The target is a DUF4398 domain-containing protein from unclassified Verrucomicrobiota.

Target sequence: MNSKDTIVRNTFLCAVAFALASCATLTKPESDVSFENLRAFEISFVDQYAVLGKRFDAAAFDAKVAEGNAKFQDAMTNEKFKARRPVLKDLADQFKAEAAHLRKKASTGKITKALAAERKRDINDNYEHAIAKKTE

Starting antibody Fv, numbered sequentially along each chain: VH: EVQLLESGGGLVRPGGSLRLSCAASEFLLGFFAMVWVRQAPGKGLEWVSAISNGGRSTYYADSVKSRFTISRDNSKNTLYLQMNSLRAEDTAVYYCARGYTFGRYPPGLWGRGTLVTVSS VL: QSVLTQPPSVSAAPGQKVAVSCSGSSSLFGDSDFSWYQQLPGTAPKLLIYDDDDRPSGIPDRFSGSKSGTSATLGITGLQTGDEADYYCGTWDESLKEAVFGGGTRLTVL

Modelled complex:
Amino acid sequence: MNSKDTIVRNTFLCAVAFALASCATLTKPESDVSFENLRAFEISFVDQYAVLGKRFDAAAFDAKVAEGNAKFQDAMTNEKFKARRPVLKDLADQFKAEAAHLRKKASTGKITKALAAERKRDINDNYEHAIAKKTE
Amino acid sequence: EVQLLESGGGLVRPGGSLRLSCAASEFLLGFFAMVWVRQAPGKGLEWVSAISNGGRSTYYADSVKSRFTISRDNSKNTLYLQMNSLRAEDTAVYYCARGYTFGRYPPGLWGRGTLVTVSS
Amino acid sequence: QSVLTQPPSVSAAPGQKVAVSCSGSSSLFGDSDFSWYQQLPGTAPKLLIYDDDDRPSGIPDRFSGSKSGTSATLGITGLQTGDEADYYCGTWDESLKEAVFGGGTRLTVL
Repeated sequence: MNSKDTIVRNTFLCAVAFALASCATLTKPESDVSFENLRAFEISFVDQYAVLGKRFDAAAFDAKVAEGNAKFQDAMTNEKFKARRPVLKDLADQFKAEAAHLRKKASTGKITKALAAERKRDINDNYEHAIAKKTE
Repeated sequence: EVQLLESGGGLVRPGGSLRLSCAASEFLLGFFAMVWVRQAPGKGLEWVSAISNGGRSTYYADSVKSRFTISRDNSKNTLYLQMNSLRAEDTAVYYCARGYTFGRYPPGLWGRGTLVTVSS
Repeated sequence: QSVLTQPPSVSAAPGQKVAVSCSGSSSLFGDSDFSWYQQLPGTAPKLLIYDDDDRPSGIPDRFSGSKSGTSATLGITGLQTGDEADYYCGTWDESLKEAVFGGGTRLTVL
């Protein structure tokens, strides 16, 4: 089995390189890089539609949800990430459920900065858990 | 299959302590907010506590604040409720449930419950 | 608890329809999504309705939910004897950071 790398092993290298040059993120498994990209998409999605003053545009919202669903589908069909499919499915299901709930809130203007910040913390926690859950 | 199983209930005297456990089977607990709900004999449902998926946020009913502590160990796929300074009115069946957040994705998967009896 | 008020009981004959009400303050109903739970005798609660009117997979469409003003309503049509249960409404109070359940309604199918 490949794609099983010790993502926490680079703590020493990142700490040493902190003041001098670059973090050793280039040693991360490809599946972890994909999870980081999915996380960044979800964070950007919340920022786009949960920030105060943003006028709700249903067509743009629905297009962005479709983009997210396609990203999860692409990750789940990638053979390099086969061992991670159960975790990816859980993340995809949560994205769909959260997007539906957010759509309902956004269409009535009931999204606050506090709600958006809480959602982003939950997204980050989900991805930290997903990256840490390794296949044996 | 996909299920939650509570344990740790029993008979305890007022002022005593118990720790309840809730084990998740066939799904990863760490992706879900989790809740405790109790039901006193012959009474309705009473929400007790909730914890976010990563454990960063915890919430408690006023009736249990400072006495109960919700926690989770995602590596063991287990939710906990530490109950201290127990009172007769804490007597109930305690359910764990899988939720996302209260009011948005309410608990859809419930355990069978574990009975806590607080009596002299 | 008086925060969410439900009638203590309702009844109707098999094949008929019934509505179970859940009422509370305007501030609670203005900001919150409501859920409904069925508790058959001797069993754990089961989610029937979430987000005011959505059904989880496996819940038949004769169960419906709605919300209007300061009231949420669970509708059950085509009543069956197996629908005899306690029914609870629930919601999240964002101002208090707490969930609340109604006191429950016992449905009897006569």

All structures and binding effects described here were computed, not measured.

The first variant carried heavy-chain G30R/R56S, and its predicted binding was weaker than the starting design's. Gly30 had grazed target Asn126 and His129, while Arg56 had formed a salt bridge with target Asp125, close to the like-charged Arg121. The variant could not be placed reliably, so its new contacts were unknown.

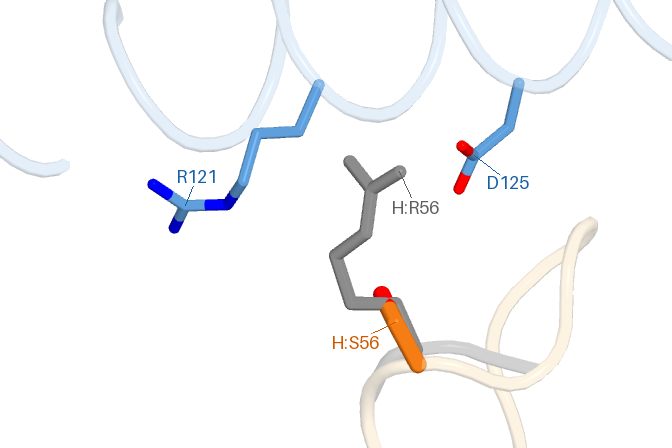
Heavy-chain R56S laid onto the earlier pose near target Arg121 and Asp125, with the old side chain gray, the new one orange and target residues blue. Dashes in these pictures mark polar contacts in a single prediction; the description keeps to bonds found in a majority of the models.

With heavy-chain F31N and light-chain D51Y, computed binding went down. Phe31 had nestled among target Val87, Asp90, Leu91, Gln94, Asn126, His129 and Ala130, and Asp51 had made a backbone hydrogen bond with target Lys104. No dependable structure emerged, but polar asparagine probably suited that partly hydrophobic patch poorly.

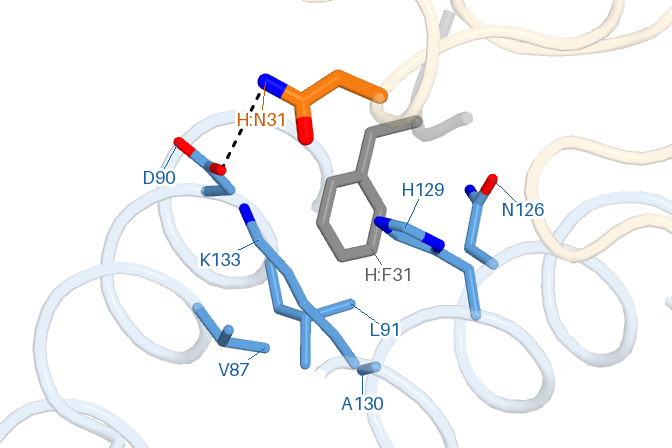
Heavy-chain F31N among target Val87, Leu91, His129 and Ala130.

Heavy-chain F31N/R56D had a large negative predicted effect. The binding geometry was uncertain, but on top of losing the phenylalanine's packing, the variant may have turned attraction to target Asp125 into repulsion.

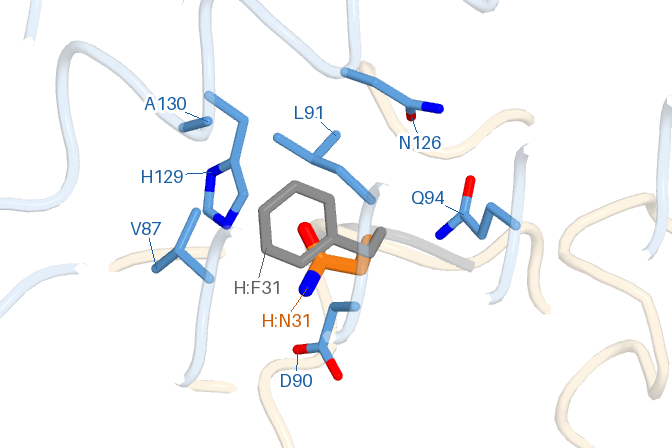
Heavy-chain F31N laid onto the earlier pose near target Val87, Leu91 and Gln94.

Predicted binding was also weaker for heavy-chain F31N/R104K, which gave no trustworthy complex. Arg104 had held no consistent contact and lysine preserved its charge, making the recurring F31N the likelier cause.

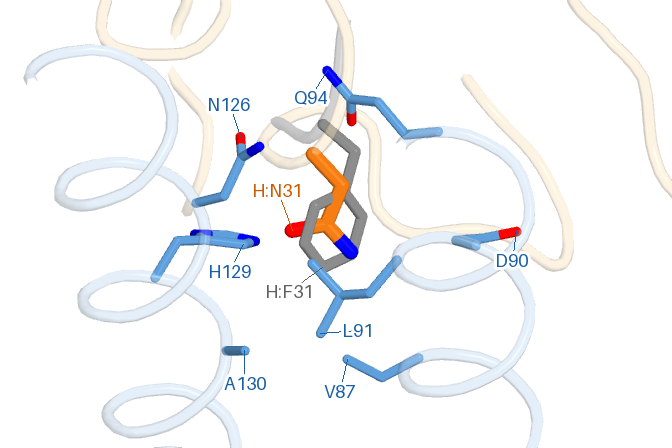
Heavy-chain F31N beside target Leu91, Gln94 and Asn126.

Heavy-chain G30I/N53L sent computed binding down. Asn53 had hydrogen-bonded to target Asn126 and the backbone of target Asp122. The new arrangement was unresolved, but a leucine side chain can make neither bond, and isoleucine may have crowded position 30.

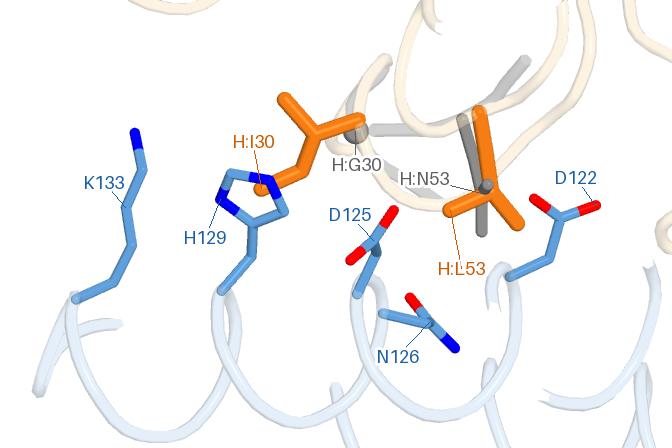
Heavy-chain G30I/N53L near target Asp122, Asn126 and His129.

For heavy-chain R56G/Y105E, the predicted effect was negative. Glycine could not keep the salt bridge to target Asp125, while Tyr105 had lacked a lasting target contact. Without a reliable model the cause stayed open, and the starting design remained the running best.

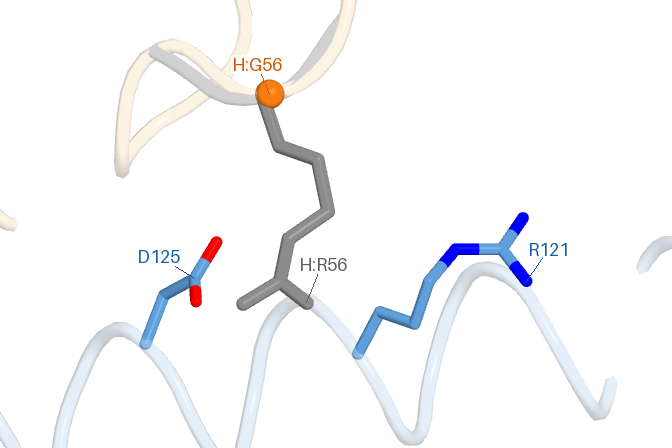
Heavy-chain R56G laid onto the earlier pose near target Arg121 and Asp125.

Heavy-chain L28W/G54N gave weaker predicted binding. Leu28 had rested against target Lys133, and Gly54 had brushed target Asp125. The larger replacements may have been hard to accommodate, though their placement was too uncertain to tell.

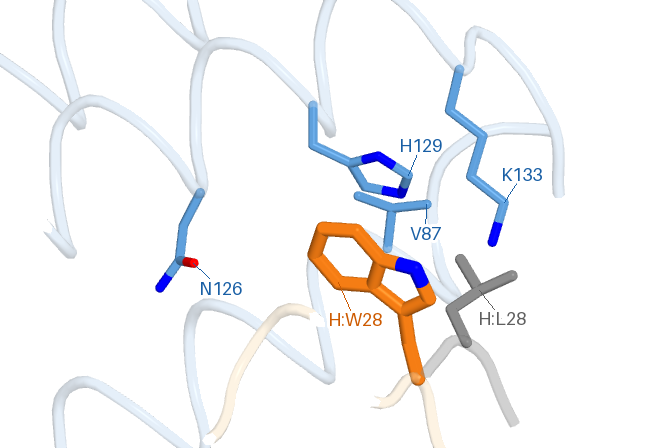
Heavy-chain L28W near target Val87, His129 and Lys133.

With heavy-chain F32Y/R104K, computed binding went up. Tyr32 packed against target Gln94, which Phe32 had only skimmed, and Lys104 formed a salt bridge with target Glu118 that arginine had lacked. Light-chain Asp51 also gained packing against target His101. Either conservative mutation could have refined the fit, and both were carried forward in the new running best.

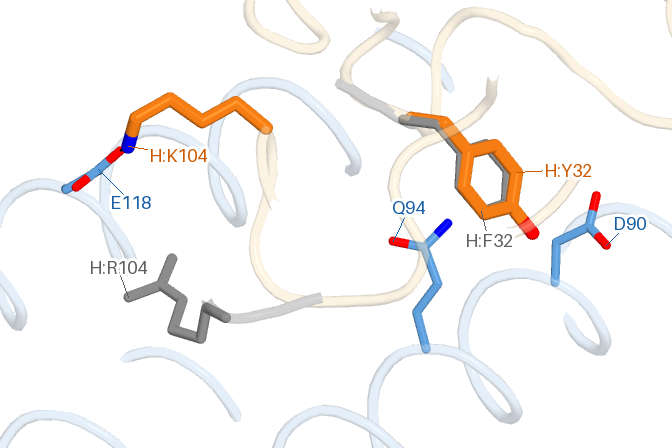
Heavy-chain F32Y/R104K near target Asp90, Gln94 and Glu118, with the old binder laid onto the new pose.

Heavy-chain Y32N/S52T made predicted binding much weaker. Asn32 lost the packing against target Gln94, and Thr52 lost serine's faint contact with target Asp122. Heavy-chain Asn53 also gave up its bond to the Asp122 backbone, and heavy-chain Thr101 left target Ala97. The ring at position 32 may have helped seat the neighboring loops.

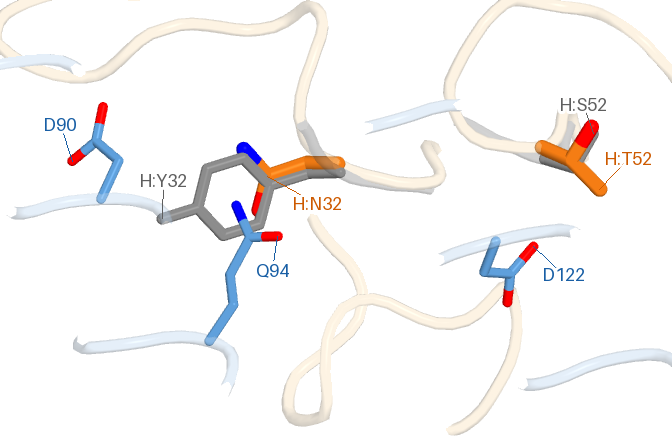
Heavy-chain Y32N/S52T near target Asp90, Gln94 and Asp122.

Pairing heavy-chain F31S with light-chain D51T drove computed binding far down. Asp51 had packed against and hydrogen-bonded with target His101 and Lys104. No convincing complex was found, but threonine may have disturbed those contacts, while small, polar serine probably left the patch around target Leu91 uncovered.

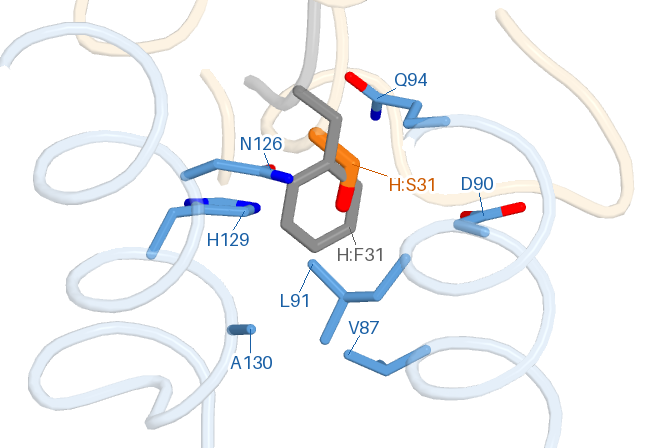
Heavy-chain F31S among target Val87, Leu91, Asn126 and His129.

The predicted effect of heavy-chain F31L/R56G was positive, and this variant became the running best. Leu31 no longer reached target Val87, His129 or Ala130, but kept the packing against Asp90, Leu91 and Asn126 and the backbone hydrogen bond to Gln94. Heavy-chain Leu28 now met target His129, and heavy-chain Tyr32 hydrogen-bonded to target Asp90. The salt bridge to target Asp125 disappeared, as did heavy-chain Asn53's bond to the target Asp122 backbone. Apparently a smaller hydrophobic residue sufficed at position 31, and the salt bridge was dispensable here.

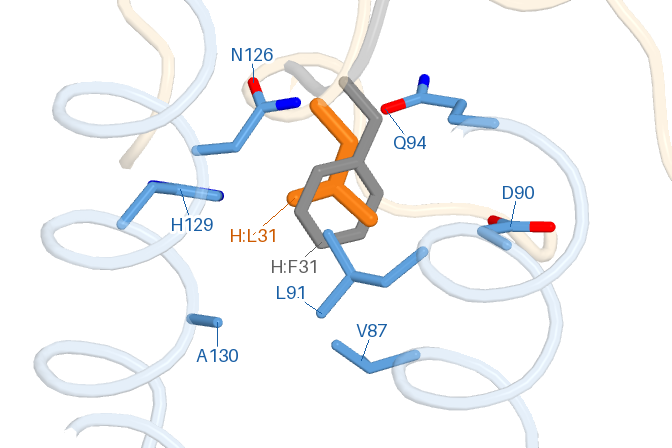
Heavy-chain F31L among target Asp90, Leu91, Gln94 and Asn126.

Heavy-chain G54P with light-chain D53E left predicted binding far weaker. Pro54 traded glycine's backbone hydrogen bond to target Asp125 for packing against Asp125 and His129, while Glu53 kept the salt bridge to target Lys104. Several contacts were gained elsewhere, so contacts alone did not explain the drop. Proline's rigid backbone may have strained a loop that favored glycine.

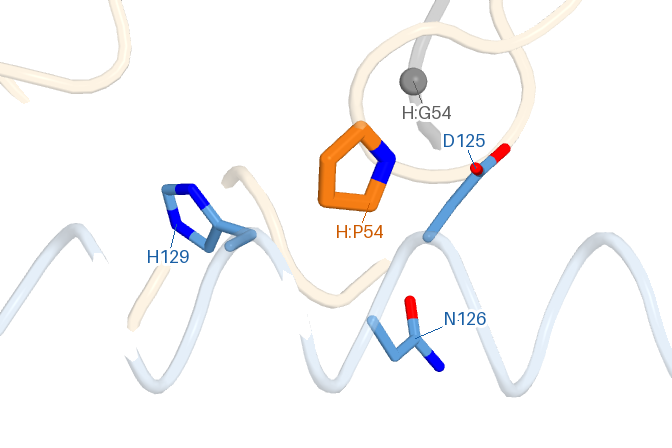
Heavy-chain G54P beside target Asp125, Asn126 and His129.

Computed binding went down sharply with heavy-chain T101D/G103L. Thr101 had packed against target Ala97 and made a backbone hydrogen bond to target Gln94, while Gly103 had just reached target Asp122. The variant had no well-defined placement, but nearby acidic residues may have repelled aspartate, and leucine may have been too bulky.

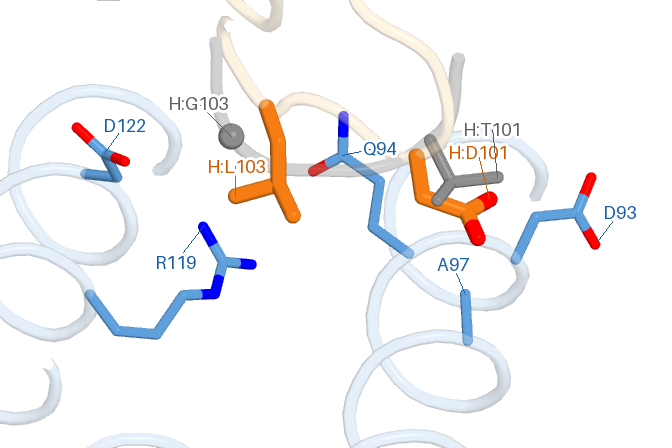
Heavy-chain T101D/G103L laid onto the earlier pose near target Asp93, Gln94, Ala97 and Asp122.

Heavy-chain L28M/G30V had a negative predicted effect. Met28 kept target Val87 and Lys133 and added a backbone hydrogen bond to target Asp90, but lost target His129, against which Val30 now packed. Heavy-chain Asn53 regained its bond to the target Asp122 backbone. These exchanges offered no clear reason for the decline.

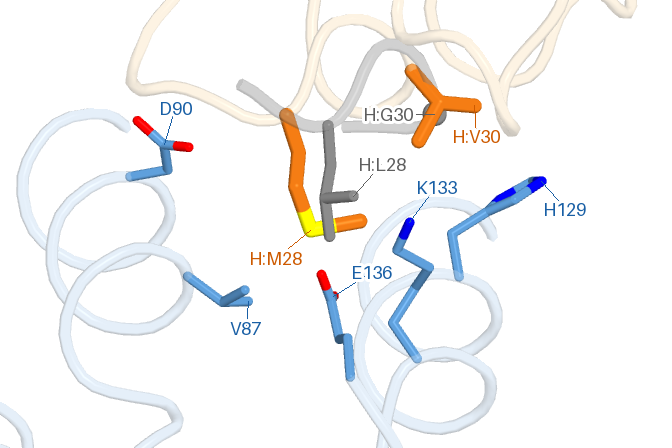
Heavy-chain L28M/G30V near target Val87, Asp90, His129 and Lys133.

For heavy-chain N53A/F102Y, predicted binding was much weaker. Ala53 lost asparagine's hydrogen bond to target Asn126 and its packing against target Asp122. Phe102 had lain against target Ala97, Glu98, His101 and Arg119, whereas Tyr102 packed only against Asp122. Removing the polar anchor at position 53 may have changed how both loops sat.

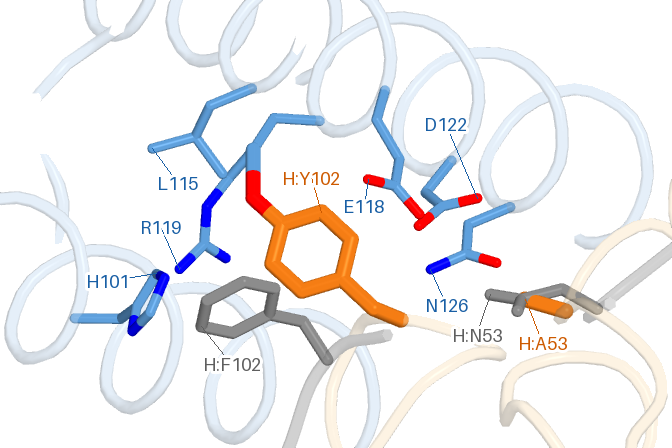
Heavy-chain N53A/F102Y near target His101, Arg119, Asp122 and Asn126, with the old binder laid onto the new pose.

Heavy-chain F102Y/G103S made predicted binding stronger and became the running best. This time Tyr102 packed against target Gln94, Glu98, Arg119, Asp122, Ile123 and Asn126. Where glycine had made little contact, Ser103 hydrogen-bonded to target Glu98 and Arg119, fitting partners for a hydroxyl that can both donate and accept. Heavy-chain Thr101 also gained a bond to Glu98. The contrast with the previous variant suggested that tyrosine's value depended on keeping Asn53, adding Ser103, or both.

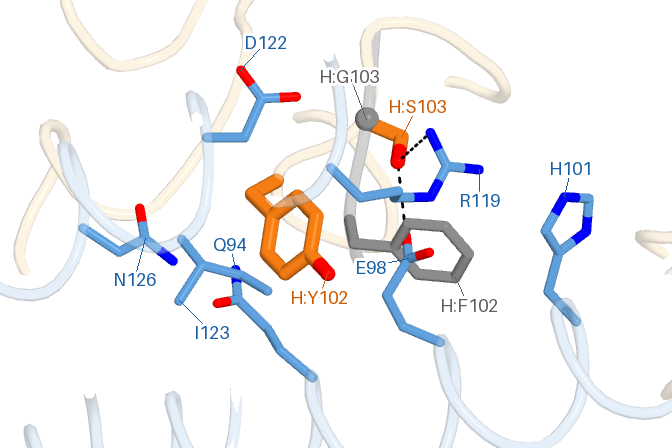
Heavy-chain F102Y/G103S among target Gln94, Glu98, Arg119, Asp122 and Ile123.

The predicted effect of heavy-chain G54R/Y102K was strongly negative. Lys102 merely grazed target Glu98, probably because a flexible, charged chain could not replace the ring's broad surface. Arg54 packed against target Asp125, but heavy-chain Gly30 and Asn74 lost hydrogen bonds to target His129, and heavy-chain Asn53 stopped packing against target Asp122.

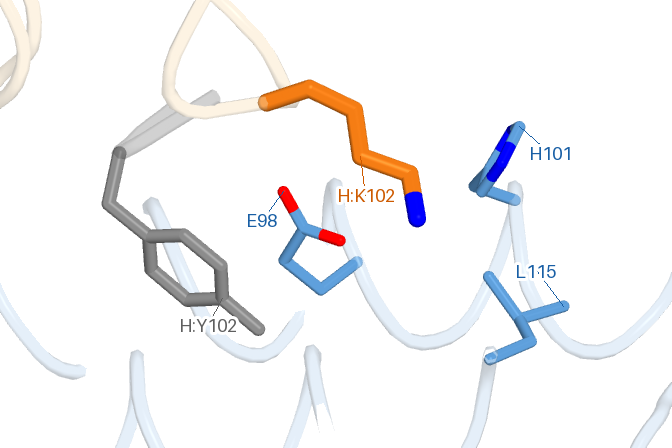
Heavy-chain Y102K near target Glu98, His101 and Leu115, with the old binder laid onto the new pose.

The overall best design carried heavy-chain F31L/F32Y/R56G/F102Y/G103S/R104K and an unchanged light chain. Its complex was modelled with confidence, and its predicted binding was far stronger than the starting design's.

Final sequence: VH: EVQLLESGGGLVRPGGSLRLSCAASEFLLGLYAMVWVRQAPGKGLEWVSAISNGGGSTYYADSVKSRFTISRDNSKNTLYLQMNSLRAEDTAVYYCARGYTYSKYPPGLWGRGTLVTVSS VL: QSVLTQPPSVSAAPGQKVAVSCSGSSSLFGDSDFSWYQQLPGTAPKLLIYDDDDRPSGIPDRFSGSKSGTSATLGITGLQTGDEADYYCGTWDESLKEAVFGGGTRLTVL

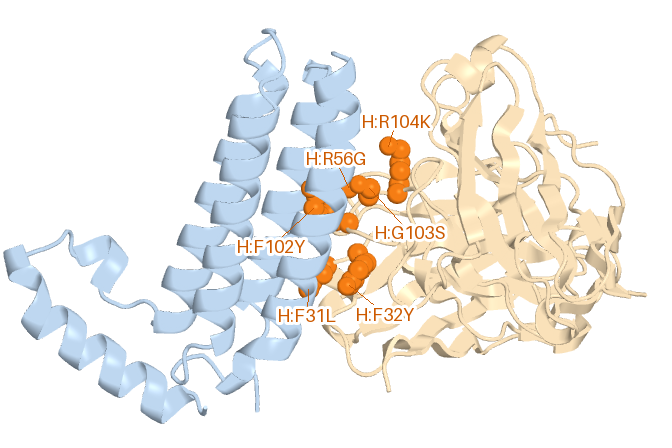
The whole final complex, with the target pale blue, the binder pale orange and side chains that differ from the start as orange spheres.

Because mutations came in pairs, preferences at single positions remained inferences. On the heavy chain, the predictions favored a hydrophobic residue at 31 against target Leu91, tyrosine at 32 beside target Asp90 and Gln94, and asparagine at 53 bonding to target Asp122 and Asn126. They also favored an aromatic ring at 102 spanning the target's helices, flanked by small hydroxyl residues at 101 and 103 facing target Glu98, with lysine at 104 reaching target Glu118. On the light chain, the best model retained Asp31, Asp33, Asp53 and Asp54 opposite the target's Lys104, Lys105 and Lys110, with Asp51 against target His101.

The predictions disfavored variants with small polar residues at heavy-chain 31 or 32, aspartate at 101 with leucine at 103, or lysine at 102. Computed binding also went down in every variant that replaced heavy-chain Leu28, Gly30, Asn53 or Gly54, or light-chain Asp51.